# Designing an antibody Fv against ABC-three component system middle component 6

The target is ABC-three component system middle component 6, from Bacillota. Residues are numbered sequentially along each chain.

Target sequence: MIINIDREPKYSLYYIGGIILELLNKNHKISIENLYKNVKVMIDENLHIDFLYYSLDWLYILSLIKVNENKVMLC

Starting antibody, VH and VL: VH: QVKLVESGGGVVQPGRSLRLSCEASGFSVSSGNMHWVRQAPGKGLEWVAVIEHYRDKKYYADSVKGRFTISRDNSKNTVFMQMDSLRAEDTAVYYCHRLRNRYGILFSYWGQGTLVTVSS VL: DIQMTQSPSTLSASVGDRVTITCRASQFIYIALAWYQQKPGKAPKLLIYKASTLQSGVPSRFSGSGSETHFTLTISSLQPDDVATYYCQELLSHPLTFGQGTKVEIK

Here is the predicted structure of the unmutated complex.
Amino acid sequence: MIINIDREPKYSLYYIGGIILELLNKNHKISIENLYKNVKVMIDENLHIDFLYYSLDWLYILSLIKVNENKVMLC
Amino acid sequence: QVKLVESGGGVVQPGRSLRLSCEASGFSVSSGNMHWVRQAPGKGLEWVAVIEHYRDKKYYADSVKGRFTISRDNSKNTVFMQMDSLRAEDTAVYYCHRLRNRYGILFSYWGQGTLVTVSS
Amino acid sequence: DIQMTQSPSTLSASVGDRVTITCRASQFIYIALAWYQQKPGKAPKLLIYKASTLQSGVPSRFSGSGSETHFTLTISSLQPDDVATYYCQELLSHPLTFGQGTKVEIK
Repeated sequence: MIINIDREPKYSLYYIGGIILELLNKNHKISIENLYKNVKVMIDENLHIDFLYYSLDWLYILSLIKVNENKVMLC
Repeated sequence: QVKLVESGGGVVQPGRSLRLSCEASGFSVSSGNMHWVRQAPGKGLEWVAVIEHYRDKKYYADSVKGRFTISRDNSKNTVFMQMDSLRAEDTAVYYCHRLRNRYGILFSYWGQGTLVTVSS
Repeated sequence: DIQMTQSPSTLSASVGDRVTITCRASQFIYIALAWYQQKPGKAPKLLIYKASTLQSGVPSRFSGSGSETHFTLTISSLQPDDVATYYCQELLSHPLTFGQGTKVEIK
């Protein structure tokens, strides 16, 4: 029997959000596609894109990012 | 006990076909991405192809696109590469490469390689 | 496609020397970079991923640094067992491109 550990809560929106903010600190304007590619490299190649969108929504509500023409920037 | 075993290499004439196999043990080939990487004699590593776990999406290097097809048989825990219209420049050792990022830890497992020689 | 430019092509050093190999990406890859060691007749072996994370079982004399587009692999004190060819690979987007390799030799 193979235990499926892919469901462990290492995919917290706080952790993903932190990675997004670090990426934006290094490159002030990043497409959603490139954010997703980088987040997968940092967390899991199988990460569903919905987790990226949830984290972006959370950061937007907190006024930490803005989105213009499919690009994400720090506020 | 992760192990990858490639087979199906050999000597063939230009324009002919070969099918490479990569049999995996210790993990499921369907649980992540599986890659082919080749190395021509005395040369560096060249990425060739990937089959992603999600929807079996496939990507190829430009040098092989349209001629090579990667596929997966989950019941045999095996990845294949069908190589058609072989050229002399396809001569290389072909490695099966498991590259799996899980929880920020990267797992990299290589087979021993199988030699493909394309010559007249 | 992302191109990876690795230098030098060949490096000769004495046992105990500090050795540095560089790798440059043609576009921003942040830390999506791995380093591999390959000995003649063997498959490559992962040394470092995410630019600076040391793989389990790899000697601590190996280290990686860099981000964005410029990366280095350092061997703090070269040992005879370190004679090999070293490759960088970007892990950001397919094709996952390798550098051309650096052959490390002992004088």

The structures are models, and every effect on binding reported here comes from a computed interface score, not from an experiment.

## CDR-H3 and CDR-H1

The first variant carried VH Y103I, in CDR-H3. Our read on this edit: probably a large loss of affinity. In the starting design, which was the first working design, Y103 lay against target E8, K10 and Y11, and its backbone bonded to the backbone of I43. With isoleucine the model found no dependable placement, so no replacement contacts can be named. One inference is that a greasy side chain gains little beside the charged E8 and K10. The starting design was kept.

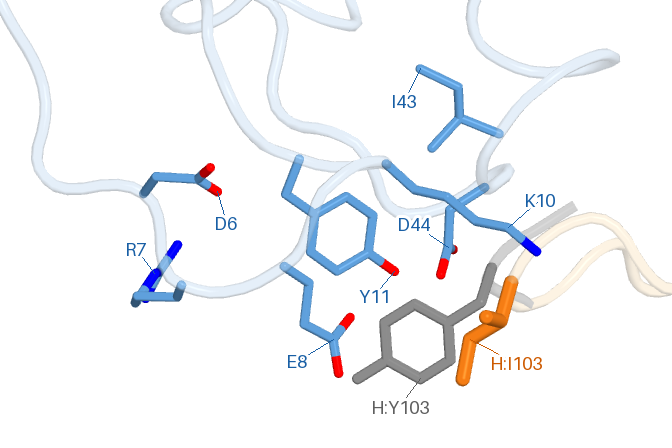
Close-up of VH Y103I (old side chain gray, new one orange) with target residues E8, K10, Y11, I43 and D44 in blue. These views use one predicted model apiece and draw its polar contacts as dashes; a bond that most other predictions lack is treated as absent in the text.

The next variant tested VH G32R, in CDR-H1. Put simply, this edit was predicted to leave the binder holding the target about as tightly as before. G32 made only slight contact with target E45. Arginine brought a positive charge near that acidic residue, but its long side chain settled into no lasting contact, which probably explains the flat result. The working design did not change.

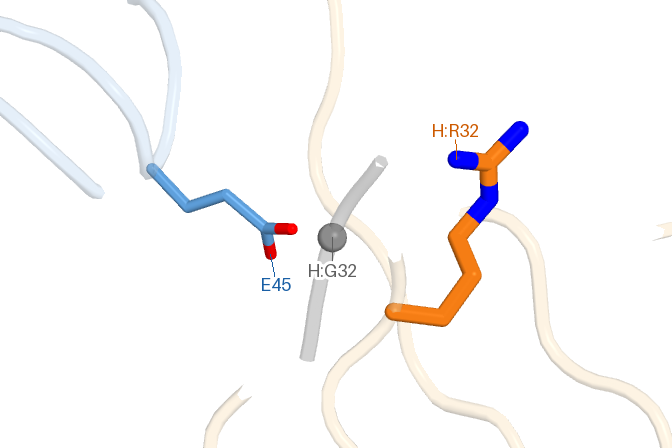
Close-up of VH G32R near target residue E45.

## The VL loops and CDR-H2

A combined variant placed F28L and Y30R in CDR-L1 and L92F in CDR-L3, all in VL. With these edits made, the modelled interaction with the target was severely undermined. F28 had rested on target K26 and N27. Y30 had covered E22, L23 and K26 and hydrogen-bonded to E22, while L92 had covered K37 and N38. No reliable pose emerged for the variant. Arginine near the like-charged K26 may have contributed, but the edits were made together and the loss cannot be assigned to any one of them. The combination was dropped.

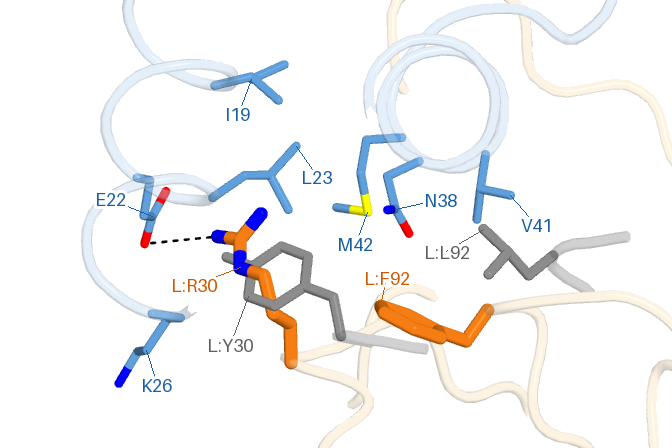
Close-up of VL Y30R and L92F with target residues E22, L23, K26 and N38 among those drawn.

VH H53K came next, in CDR-H2. In our computational screen, this edit was predicted to strengthen binding. H53 had hydrogen-bonded to target N46 and lain against it, whereas K53 made only light contact there. The local contacts therefore do not account for the gain. A tentative inference is that lysine's positive charge suits a region that also contains the acidic D44 and E45. K53 entered the working design.

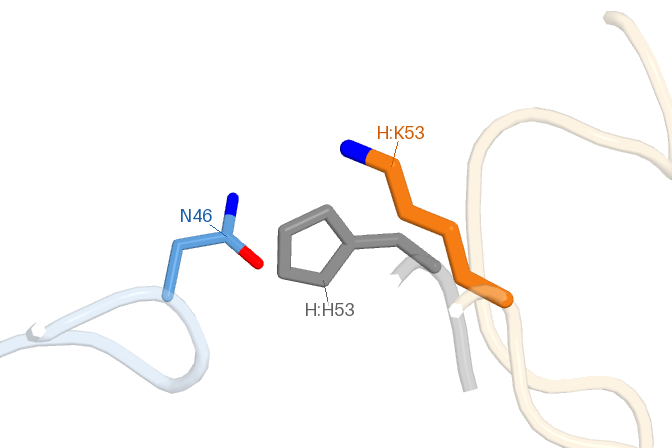
Close-up of VH H53K at target residue N46.

## The middle of the interface

The following variant joined VH N101G, in CDR-H3, to VL F28V and A32W, both in CDR-L1. Were the binder to take on this set, the predicted result would be a large loss of binding. The side chain of N101 had hydrogen-bonded to the backbone of target K40 and V41, and its backbone had bonded to E45. F28 had covered L23, K26 and N27, and A32 had touched V41. The variant gave no trustworthy pose. Glycine has no side chain with which to replace asparagine's hydrogen bonds, a likely part of the cost, though the three edits were not separated. The working design stayed as it was.

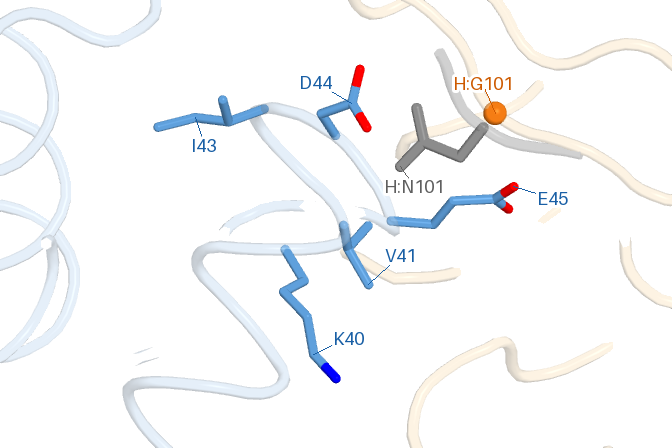
Close-up of VH N101G, laid onto the earlier design's pose, with target residues K40, V41, I43, D44 and E45.

VL L91I changed a residue in CDR-L3. Our read on this edit: probably a gain in affinity. Both leucine and isoleucine only grazed target V41, so the listed contacts do not explain the improvement. The two side chains are equally greasy and differ in shape, which may have allowed a slightly better fit. I91 was carried forward alongside K53.

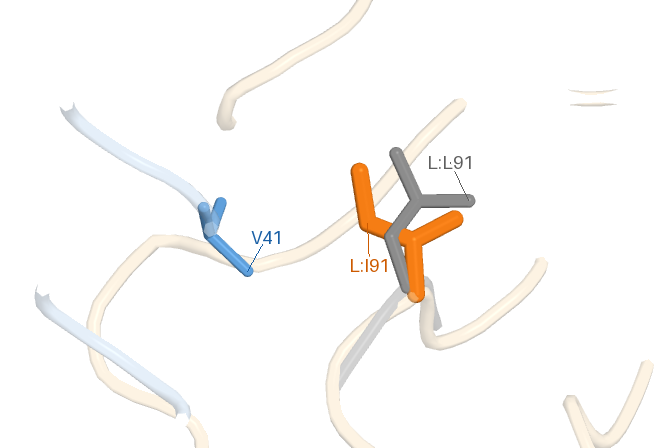
Close-up of VL L91I beside target residue V41.

VL Y30N, in CDR-L1, was then tried alone. Put simply, the edit was predicted to make the binder stick to the target about as well as before. Y30 had hydrogen-bonded to target E22 and covered E22, L23 and K26. N30 still lay on L23 and hydrogen-bonded to K26 instead. This new polar contact plausibly offset the loss of tyrosine's broader surface. Y30 was retained for the time being.

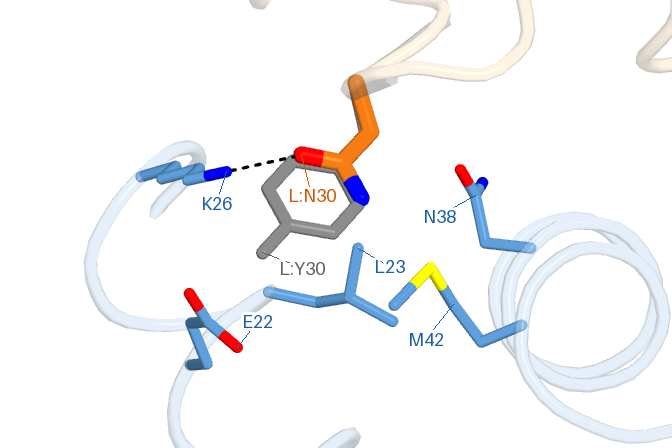
Close-up of VL Y30N with target residues E22, L23 and K26 among those drawn.

Another combination brought together VH N101V and Y103E, in CDR-H3, and VL I91F, in CDR-L3. Once these edits were made, the interaction with the target was predicted to be weakened. V101 lost the side-chain hydrogen bonds to the backbone of K40 and V41, though it lay against V41 and kept a backbone pairing with E45. E103 kept its backbone bond to I43 but lost contact with K10 and D44. F91 covered V41 more fully, and K53 and Y30 also gained contacts. An inference is that valine could not replace asparagine's polar bonds, but no single edit can be blamed. The variant was set aside.

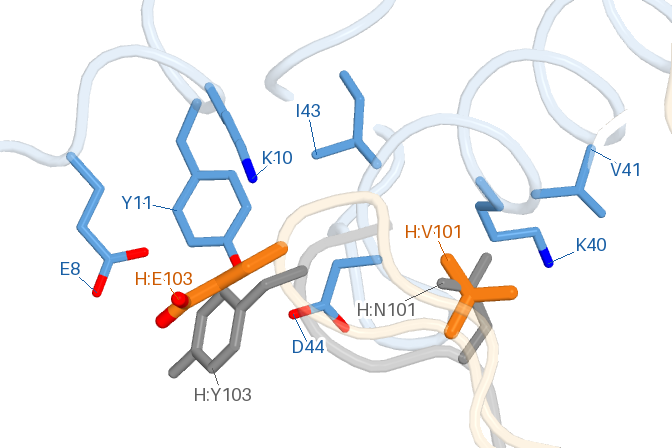
Close-up of VH N101V and Y103E with target residues K10, K40, V41, I43 and D44 among those drawn.

## The acidic patch and the CDR-L1 and CDR-L2 contacts

VH R102N altered a CDR-H3 arginine. In our computational screen, it was predicted to weaken binding greatly. R102 had formed a salt bridge with target D44 and covered E45, while N102 only brushed I43 and D44. Backbone bonds from N101 to E45 and from Y103 to D44 also vanished, despite new contacts from S31 and K53 to N46. Losing the positive charge opposite D44 is the likeliest reason. R102 stayed.

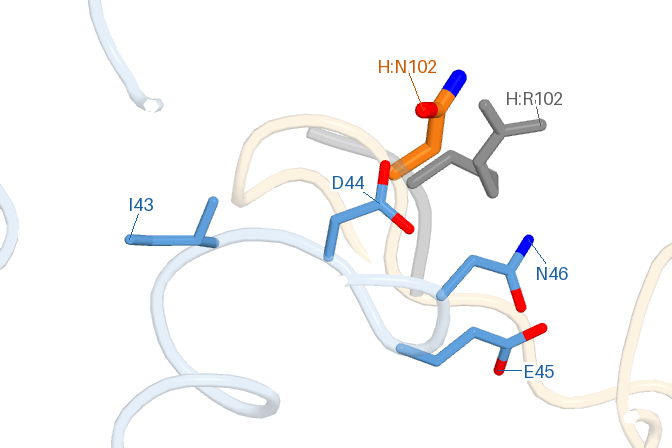
Close-up of VH R102N with target residues I43, D44, E45 and N46.

VL F28T tested the CDR-L1 phenylalanine on its own. Were the binder to take on this edit, the predicted result would be a large loss of binding. F28 had covered target L23, K26 and N27, but T28 only skimmed N27. The modelled pose moved, and Y30 and E68 lost their contacts with K26. New contacts elsewhere, including a salt bridge from R98 to E45, did not compensate. Threonine is probably too small to replace the aromatic surface. F28 was kept.

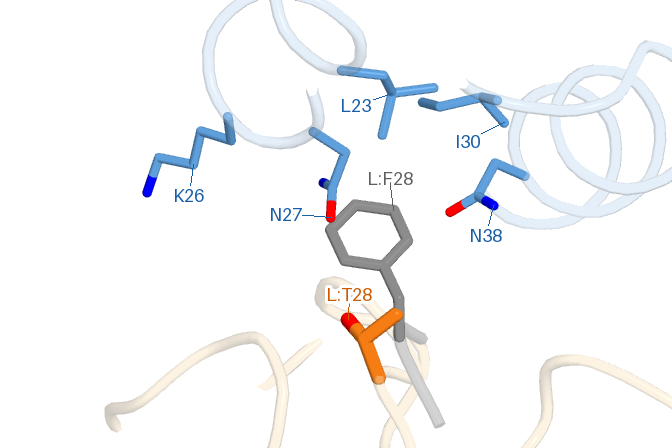
Close-up of VL F28T with target residues L23, K26 and N27 among those drawn.

Attention returned to CDR-H3 with VH Y103N. Our read on this edit: probably no real difference in affinity. Y103 had lain on target K10, with backbone bonds to K10, D44 and I43. N103 still covered K10 and kept the pairing with I43, but its backbone no longer bonded to K10 or D44. The surviving contacts, made by a small polar residue, may have been enough. The working design again stood unchanged.

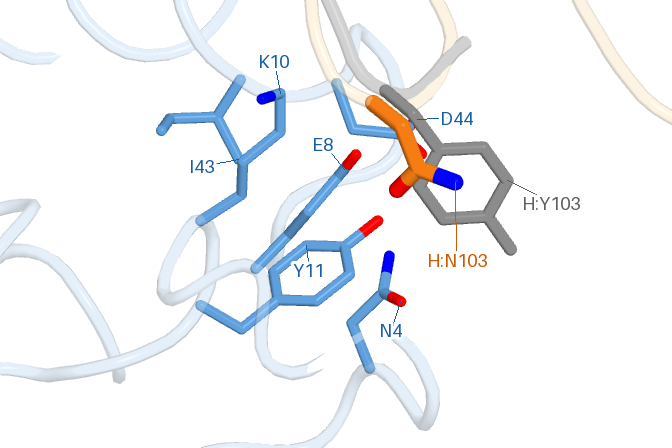
Close-up of VH Y103N with target residues K10, I43 and D44 among those drawn.

VL F28A trimmed the CDR-L1 side chain almost completely. Put simply, this edit was predicted to make the binder stick to the target far less tightly. A28 just reached N27, losing F28's cover over L23 and K26. Contacts from Y30 to E22, K50 to M42 and E68 to K26 disappeared too. The likely cause is the loss of a large aromatic surface. F28 remained in place.

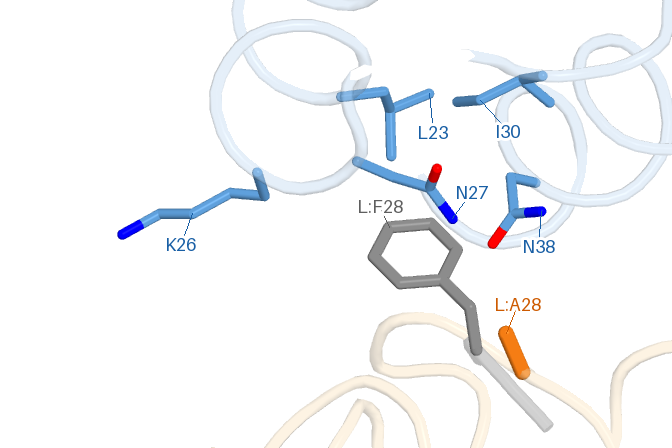
Close-up of VL F28A with target residues L23, K26 and N27 among those drawn.

VL K50P replaced the CDR-L2 lysine. With the edit made, the predicted interaction with the target was badly undermined. K50 had lain along target V41 and M42, but P50 found no stable partner. The pose shifted, and CDR-H3 lost backbone bonds to K10, D44 and I43, while S31, N33 and K53 gained contacts with E45 or N46. Proline lacks lysine's long side chain, which may be why the contact could not be rebuilt. K50 was retained.

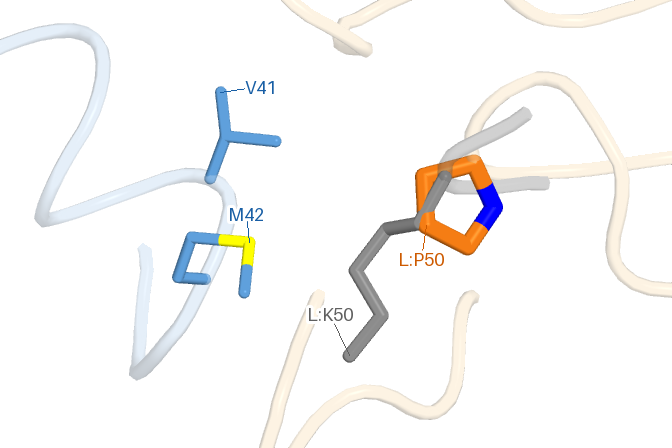
Close-up of VL K50P with target residues V41 and M42.

## CDR-H3, the VL loops and the periphery

The next variant combined VH Y103G, in CDR-H3, with VL Y30N, in CDR-L1, and VL P95A, in CDR-L3. In our computational screen, this set was predicted to strengthen binding. G103 gave up the side-chain cover on target K10 but kept backbone bonds to I43 and D44. N30 lay on L23 and bonded to K26, while position 95 had no lasting contact before or after. R98 gained a salt bridge with E45, and N101 now lay against E45, though K50 and S93 lost contacts. The opposite charges of R98 and E45 may have helped. Y30N alone had been neutral, and the other two edits were not isolated, so the gain belongs to the set. All three were carried forward.

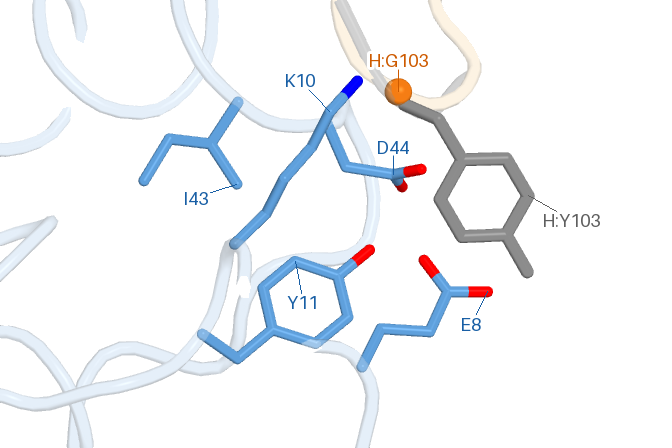
Close-up of VH Y103G with target residues E8, K10, Y11, I43 and D44.

VH D56G, in CDR-H2, followed. Were the binder to take on this edit, the predicted result would be essentially no change in binding. Neither aspartate nor glycine held a stable contact with the target, so removing the charge probably had little to act on. D56 stayed.

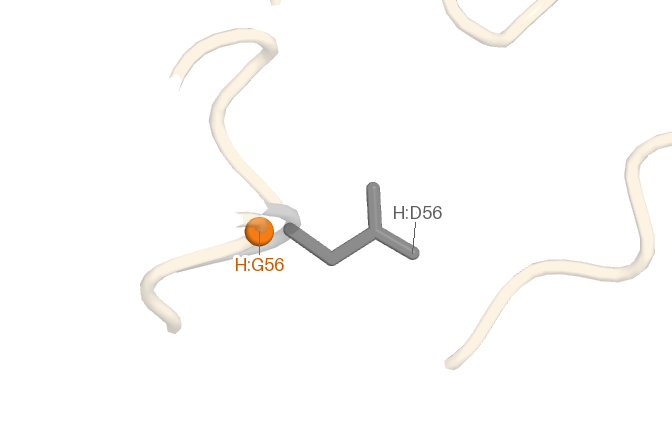
Close-up of VH D56G, with no target residue close enough to be drawn.

VL H94S, in CDR-L3, was tested on the same working design. Our read on this edit: probably no real difference in affinity. Histidine and serine alike lacked a lasting target contact, which fits the flat result. H94 was kept.

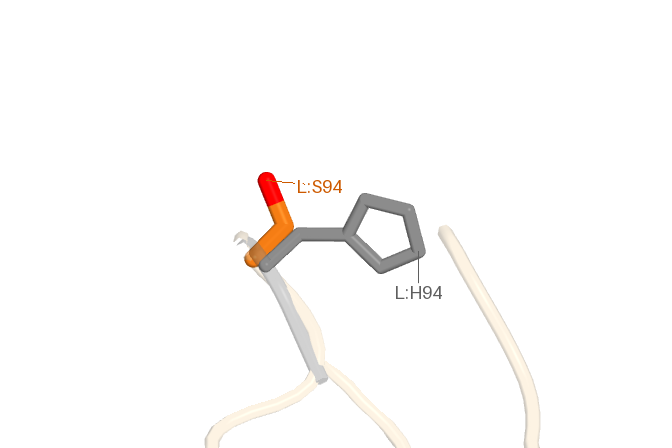
Close-up of VL H94S, with no target residue close enough to be drawn.

## The resulting design

The best design overall carried VH H53K and Y103G with VL L91I, Y30N and P95A. It was predicted to bind far better than the starting antibody.

Final antibody, VH and VL: VH: QVKLVESGGGVVQPGRSLRLSCEASGFSVSSGNMHWVRQAPGKGLEWVAVIEKYRDKKYYADSVKGRFTISRDNSKNTVFMQMDSLRAEDTAVYYCHRLRNRGGILFSYWGQGTLVTVSS VL: DIQMTQSPSTLSASVGDRVTITCRASQFINIALAWYQQKPGKAPKLLIYKASTLQSGVPSRFSGSGSETHFTLTISSLQPDDVATYYCQEILSHALTFGQGTKVEIK

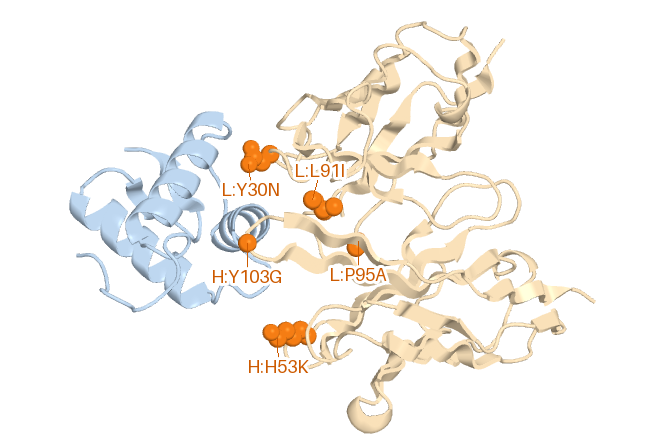
The whole final complex, with the target pale blue, the binder pale orange and the side chains that differ from the start shown as orange spheres.

## What this target wants from a binder

The predictions favor a large aromatic side chain at VL 28, lying over target L23, K26 and N27. Alanine and threonine each failed there alone, and leucine and valine appeared only in losing combinations. They also favor positive charge facing the target's acidic D44 and E45: R102 should stay, and lysine was preferred to histidine at VH 53. VL K50 is best kept, and proline avoided there.

VH N101 appears valuable for its polar bonds to the target backbone, although its replacements were tested only alongside other edits. At VH 103, isoleucine is best avoided. Asparagine was neutral and glycine belonged to a winning set, so a large side chain does not seem necessary. At VL 30, asparagine served about as well as tyrosine, and at VL 91 isoleucine was preferred to leucine. Changes at VH 32, VH 56 and VL 94 made little predicted difference, which leaves those positions open to other design needs.